# Shaping a minibinder against a cupin domain

The target is a cupin domain from Alphaproteobacteria.

Target sequence: MRAADRSAIGSAESGLSEELLSPGLTGGFEMIRSVFAPGAESEGLRPARESEHGGVVISGTLILTIGARRFELGTGDSFQFAGQPYAWKNPGEIPTEVIWIVAPPVY

Starting minibinder: SYANAIRSLLAFIRNLASKGEKSKEFYEDAAASIQALIDIVDEIIARLENEGEDDDEVLKKIEEYKQVKEELEASKKYFEEEANS

Folding the sequences together gives this model.
């Protein structure tokens, strides 16, 4: 299993827990319920792929860096981007829940 | 609000569907994902109904989520039809 794919499907070591909400890993996209533990942070910058990413913060706060731009997203905020490296961090003291879509799924 | 966040997610899914030719499998995945959102909304409505039958703020939230559910169901139907066309 690739490390990037493991992070996208959940890793206790990164503080990210993921639940697949869509049926197909072989389909055109995946929808994932992602829960970021307090202080959880990606291991550096996730590589750019041709996938489109979109999501919404259900609760908590998420710092999302896309390319050179940094965004602080709160409950109800949405994001979308494609073809750019990105990083994430939960800067808060409570878990952050996000519904995250990747199309097509990243290998 | 959570309701608006769910609407934004639906808009993203619809935007994905509008880009180029999509396979039957894509439309099936979209419909199933929308059903997952419907299930989340139903759970929220059920929790709110248990919290306060006499609270005006709770009743307003329930109505808002029911409207979101109607939007999700309409979009799910659209994607199901596209999957079969």
């Amino acid at each position: 299993m690739r490390a990037a794919d493991r992070s996208a499907i959940g890793s206790a070591e990164s503080g990210l827990s993921e639940e697949l909400l869509s049926p197909g890993l072989t389909g055109g996209f995946e929808m994932i319920r992602s829960v970021f533990a307090p202080g959880a942070e990606s291991e550096g910058l996730r590589p750019a792929r041709e996938s489109e990413h979109g999501g919404v913060v259900i609760s908590g706060t998420l710092i999302l860096t896309i390319g050179a731009r940094r965004f602080e997203l709160g409950t109800g905020d949405s994001f979308q981007f494609a073809g750019q490296p990105y990083a994430w961090k939960n800067p808060g003291e409570i878990p952050t829940e996000v519904i995250w879509i990747v199309a097509p799924p990243v290998y | 609000s959570y309701a608006n966040a769910i609407r934004s997610l639906l808009a993203f899914i619809r935007n994905l569907a509008s880009k180029g030719e999509k396979s039957k499998e894509f439309y099936e995945d979209a419909a199933a994902s929308i059903q997952a959102l419907i299930d989340i909304v139903d759970e929220i409505i059920a929790r709110l109904e248990n919290e306060g039958e006499d609270d005006d703020e709770v009743l307003k939230k329930i109505e808002e989520y029911k409207q979101v559910k109607e939007e999700l169901e309409a979009s799910k139907k659209y994607f199901e039809e596209e999957a079969n066309s």

Every structure and binding effect here comes from computer prediction, not measurement.

## Round 1

What happens when the starting binder takes L9->F and A36->Y?

Result: Predicted affinity falls sharply. In the parent, the best design so far, L9 on helix 1 rests against target G55, V56 and I99, while A36 on helix 2 grazes target L21 and M31. The variant cannot be placed reliably. Either new ring may crowd the interface.

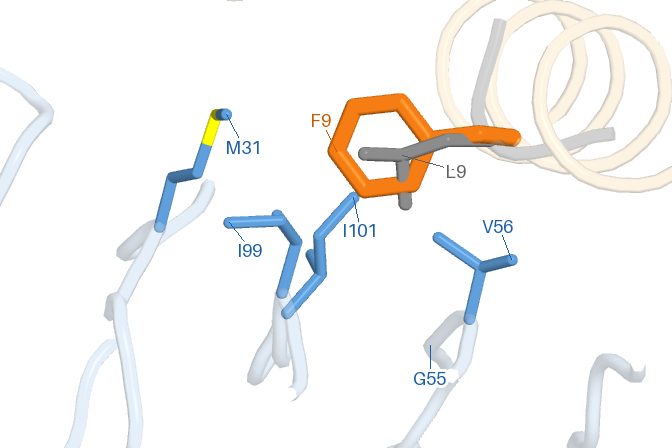
L9->F beside target G55, V56 and I99, with the old side chain gray, the new one orange and target residues blue. Here and below, any dashes link polar atoms that lie close in one sampled model; the text follows the consensus of the predictions, so the two can differ.

## Round 2

How do Y2->F, S8->K, L9->V and S33->N fare together?

Result: The set is computed to be unfavorable. The parent's Y2 meets target I58, S8 skims target S78, L9 covers the patch around target V56, and S33 touches target F29 and M31. No dependable complex emerges, and no single replacement can be blamed.

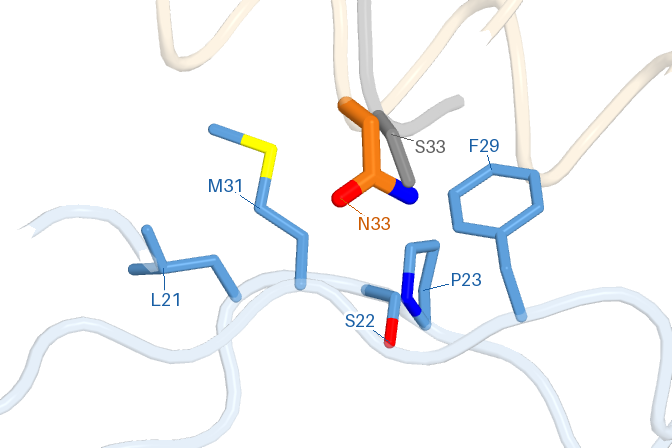
S33->N near target S22, F29 and M31.

## Round 3

What does K19->F do in the loop after the binder's first helix?

Result: This variant is expected to be a much weaker binder. K19 forms a salt bridge with target E52, which uncharged phenylalanine cannot do. Losing that pairing is a plausible cause, although the variant's placement is uncertain.

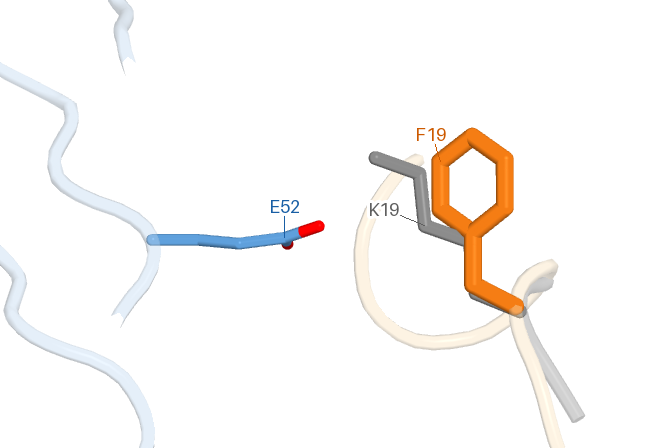
K19->F near target E52, with the variant overlaid on the parent's pose.

## Round 4

What follows from L9->T, F26->M, A30->G and L37->V?

Result: Predicted affinity falls. The parent sets L9 against target V56 and its neighbors, F26 and A30 against target F29, and L37 against target M31. Smaller side chains may cover this nonpolar surface less fully, and glycine can loosen a helix, but there is no trustworthy arrangement to check.

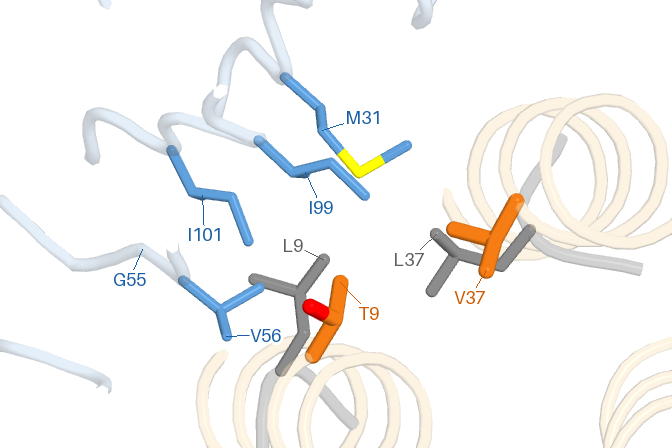
L9->T and L37->V with target M31, V56 and I99.

## Round 5

How does the binder respond to D29->N on helix 2?

Result: Predicted affinity rises sharply, and this variant becomes the parent. Binder D29 simply leans on target F29. Asparagine keeps that contact, adds target P23 and G27, and hydrogen-bonds to the backbone of target G27 and F29. Its amide can donate hydrogen bonds where a charged aspartate cannot, which probably outweighs binder L16 losing touch with target E52.

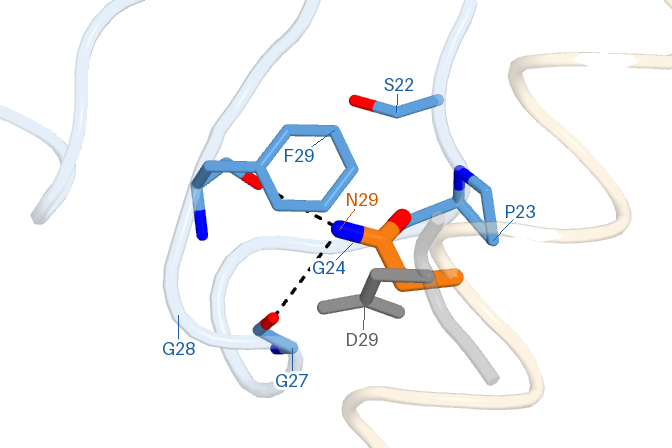
D29->N among target P23, G27 and F29.

## Round 6

What is the effect of L9->W alone?

Result: The replacement is computed to be highly unfavorable. Binder L9 nestles among target G55, V56, I99 and I101, whereas the tryptophan variant finds no convincing fit. Both side chains are hydrophobic, so size and shape are the likely problem.

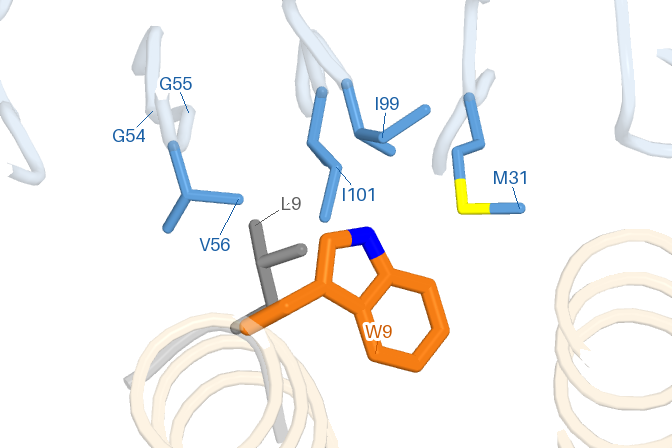
L9->W with target G55, V56, I99 and I101.

## Round 7

What does S33->N do by itself?

Result: A much weaker binder is expected. Binder S33 lies against target F29 and M31. Asparagine gains a hydrogen bond to target S22 but leaves M31. Binder N29 also stops packing against target F29, and binder A5 loses target G76. The larger side chain seems to disturb more than its new bond repays.

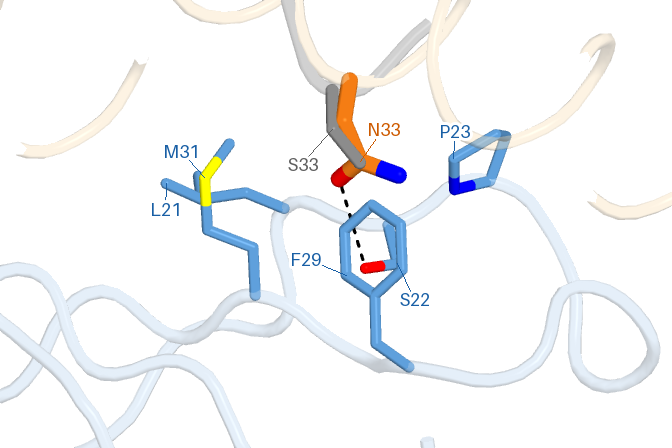
S33->N beside target S22, F29 and M31.

## Round 8

What comes of combining L9->F, F12->V, I13->M and E43->D?

Result: Predicted affinity falls steeply. Binder L9, F12 and I13 converge on target I101, with F12 also spanning target E52, H53, G54 and Q80. Binder E43 only brushes target R33. Reshaping the middle of helix 1 may spoil its fit to the target's strands, though the new contacts cannot be assigned.

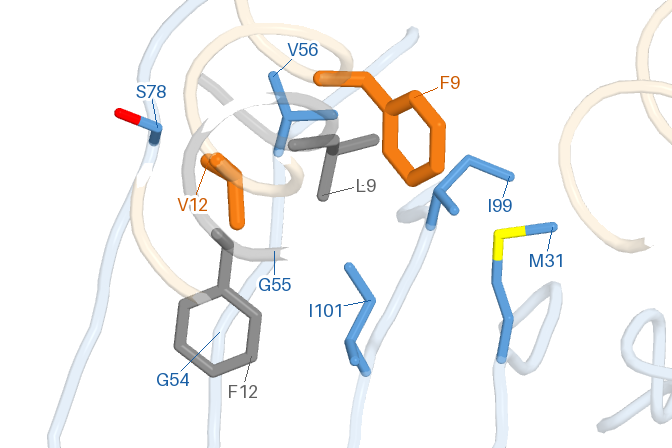
L9->F and F12->V with target G54, V56 and I101.

## Round 9

How does Q67->E on helix 3 affect the binder?

Result: Predicted affinity is essentially unchanged, and the parent keeps Q67. Neither side chain holds a contact with the target, which may be why the added charge matters little.

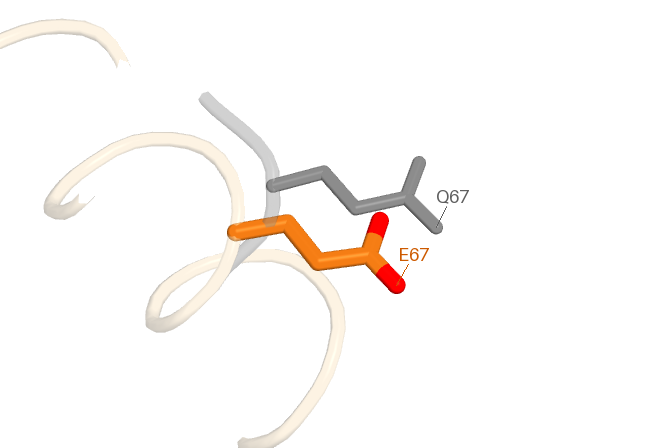
Q67->E, with no target residue near enough to draw.

## Round 10

What happens with A5->R and V58->I?

Result: The pair is computed to be strongly unfavorable. Binder R5 touches target V56 and G76, as alanine does, and binder position 58 on helix 3 stays off the interface. However, binder L9 loses target I101, and N29 loses its hydrogen bond to target G27. The long arginine may shift the binder, but its effect is not isolated.

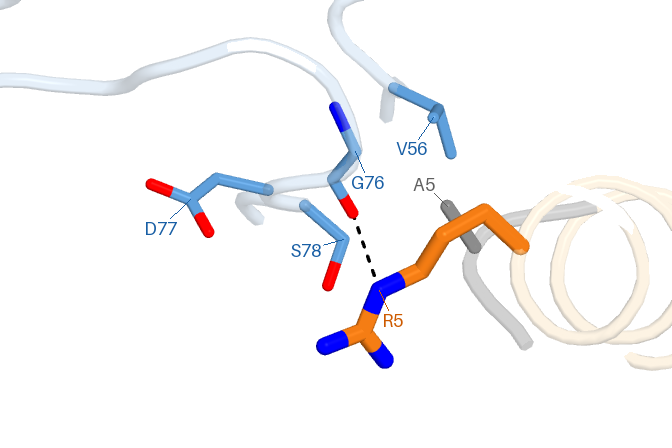
A5->R near target V56 and G76.

## Round 11

Where do E21->D, A31->P, E53->Y and K60->R take the design?

Result: The variant is expected to be a far weaker binder. None of these binder positions engages the target steadily, before or after, so contacts do not explain the loss. One possibility is that P31, lacking a backbone amide hydrogen, distorts helix 2.

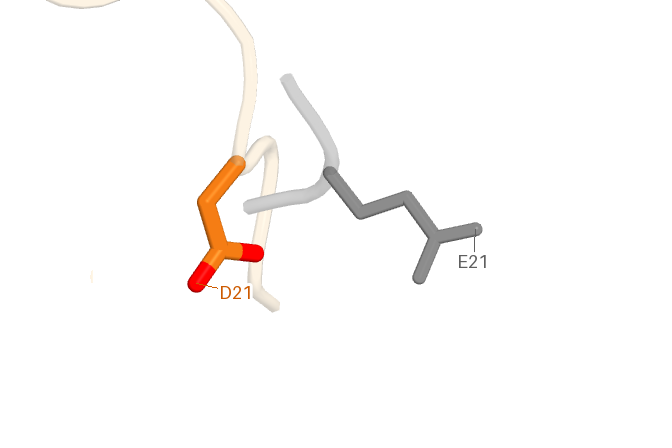
E21->D, with no target residue within drawing range.

## Round 12

What do N29->M and A36->Y do together?

Result: Predicted affinity falls. Binder M29 spreads over target S22, P23, G24, G27 and F29 but lacks asparagine's hydrogen bonds to the backbone. Y36 presses on target L21 and M31, which alanine only grazes, while binder L37 loses M31. The added packing apparently fails to offset these losses.

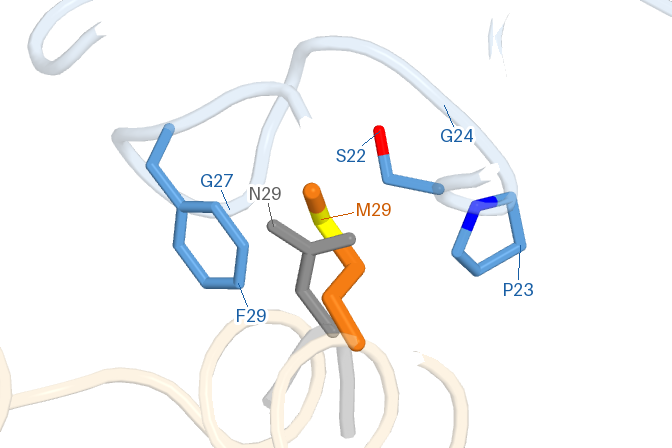
N29->M among target S22, P23, G24, G27 and F29.

## Round 13

How does L16->M on helix 1 fare?

Result: It is computed to be unfavorable. Binder L16 touches target F29 and A103. Methionine keeps F29 but trades A103 for I101, and binder N29 loses its hydrogen bond to target G27. Branched leucine may fill this spot better than a flexible, unbranched chain.

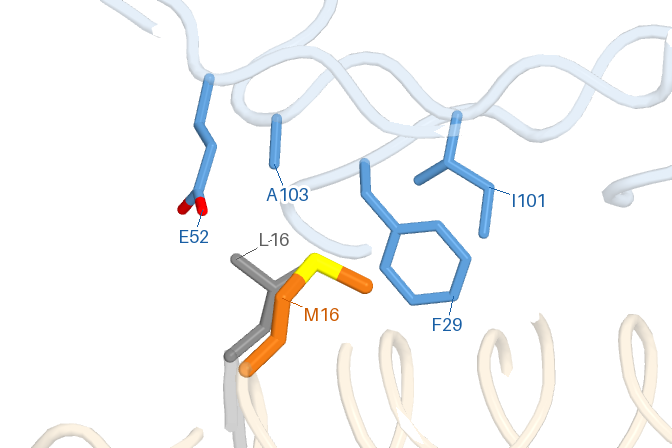
L16->M with target F29, I101 and A103.

## Round 14

What is the outcome of L9->H, F12->Q, F26->T and N29->V?

Result: Predicted affinity falls a long way. In the parent, L9 and F12 cover the strands around target I101, while F26 and N29 meet target G27 and F29. The variant has no well-defined position. It probably suffers from putting polar groups on nonpolar surface, and valine cannot supply asparagine's hydrogen bonds.

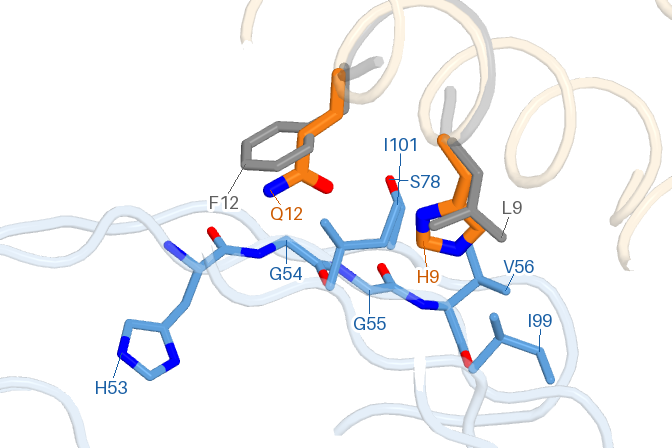
F12->Q and L9->H near target H53, V56 and I101, with the variant overlaid on the parent's pose.

## Round 15

What does L16->S change?

Result: The binder is expected to be much weaker. Serine loses leucine's contact with target F29 and scarcely reaches target A103. Together with the milder loss for methionine, this suggests that the position needs nonpolar bulk first and a matching shape second.

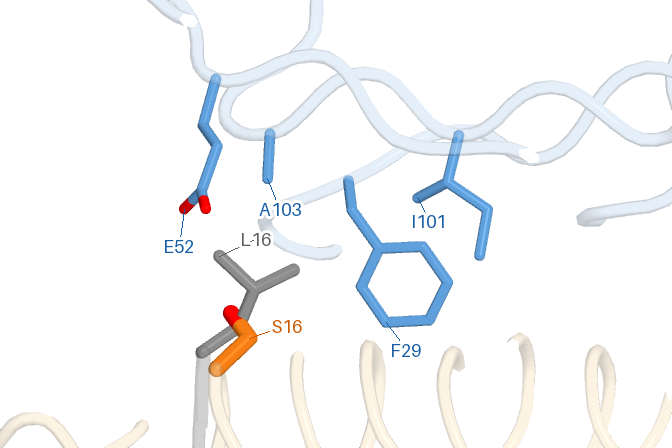
L16->S near target F29 and A103.

## Round 16

How does helix 2 respond to A30->W and L37->D?

Result: The combination is computed to be very unfavorable. Binder A30 abuts target F29, and L37 rests on target M31. The variant's binding geometry is unresolved. Tryptophan may be too large, aspartate may bury a charge against methionine, or both.

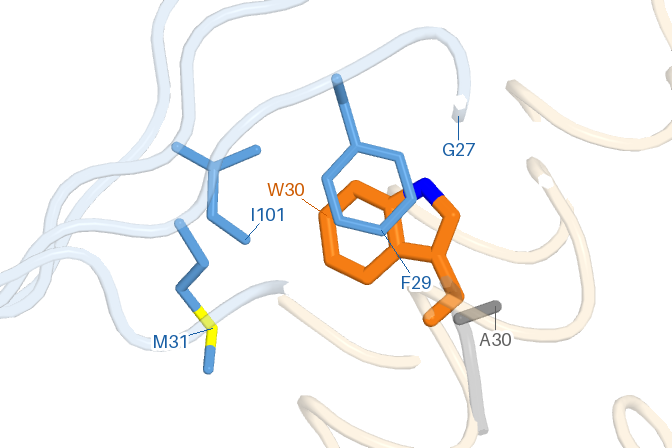
A30->W near target F29 and M31, with the variant superimposed on the parent's pose.

## Round 17

What follows from I44->L and Y65->F?

Result: Predicted affinity rises greatly, and both replacements pass into the parent. Binder I44 on helix 2 has no lasting target contact, and L44 only brushes target I58. Position 65 on helix 3 remains off the interface. Elsewhere, binder Y2 gains a hydrogen bond to the backbone of target I58 and a contact with target G76, which binder A5 loses. The benefit may be indirect, through repacking of the helices, and neither replacement can be credited alone.

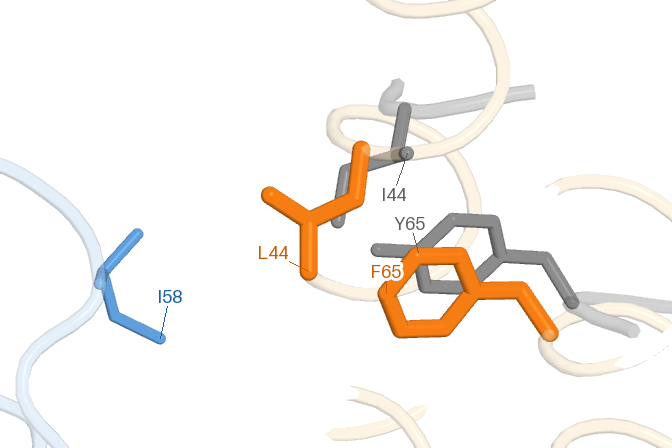
I44->L and Y65->F with target I58.

## Round 18

What happens with Y2->L, K19->R, R47->K and D56->P?

Result: This variant is expected to be a stronger binder, and all four replacements are kept. Binder L2 retains target I58 and G76 but gives up target T75 and tyrosine's hydrogen bond, while binder A5 regains G76. R19 preserves the salt bridge to target E52. K47 drops arginine's faint contacts with target I58 and E97, and binder position 56 stays clear of the target. These contacts do not clearly explain the gain or single out its source.

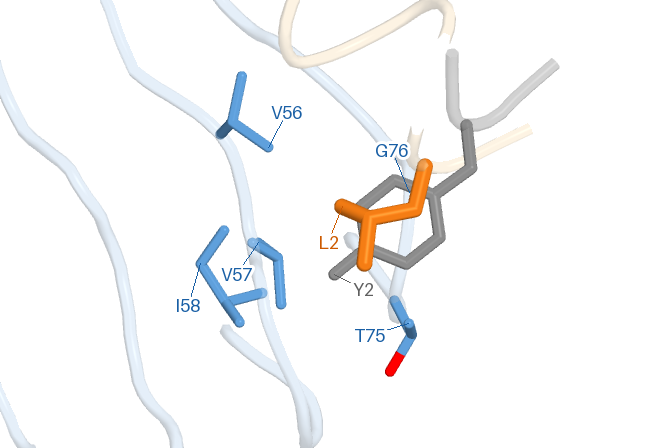
Y2->L beside target I58, T75 and G76.

## What the predictions favor

The best design comes from round 18 and carries Y2->L, K19->R, D29->N, I44->L, R47->K, D56->P and Y65->F. It is expected to be a far stronger binder than the start, and its interface is modelled with confidence.

Final sequence: SLANAIRSLLAFIRNLASRGEKSKEFYENAAASIQALIDIVDELIAKLENEGEDDPEVLKKIEEFKQVKEELEASKKYFEEEANS

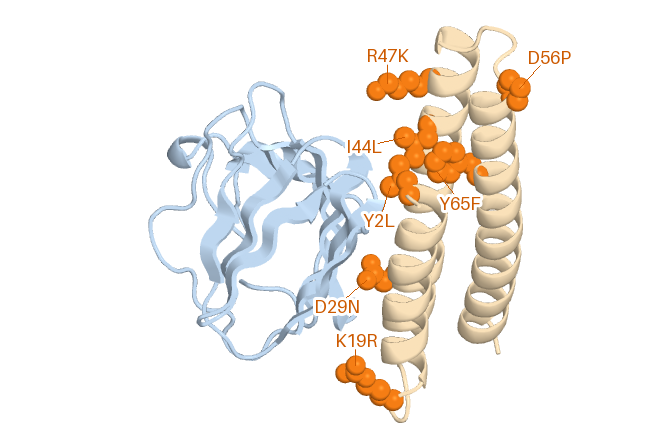
The final complex, with the target pale blue, the binder pale orange and side chains that differ from the start as orange spheres.

On helix 1, the predictions favor a nonpolar face matched to the target's strands. Binder L9 sits at target V56, I99 and I101, F12 and I13 also meet I101, and L16 reaches target F29 and A103. Leucine beats tryptophan at position 9, and both methionine and serine at 16. L2 and a small A5 cover the area around target G76, and a positive side chain at loop position 19 pairs with target E52.

On helix 2, the clearest preference is asparagine at 29, hydrogen-bonded to the backbone of target G27 and F29. Small A30 and S33 fit against target F29, and nonpolar L37 covers target M31. The final model also places binder A36 on target L21 and I40 on target I99, with a salt bridge from E43 to target R33. The pair L44 and F65 is favored despite little direct contact.

The predictions argue against oversized side chains at close-fitting positions, polar groups on the nonpolar patches, removing the charge at 19 and, less certainly, proline within helix 2. They favor a new hydrogen bond when the surrounding packing largely survives it.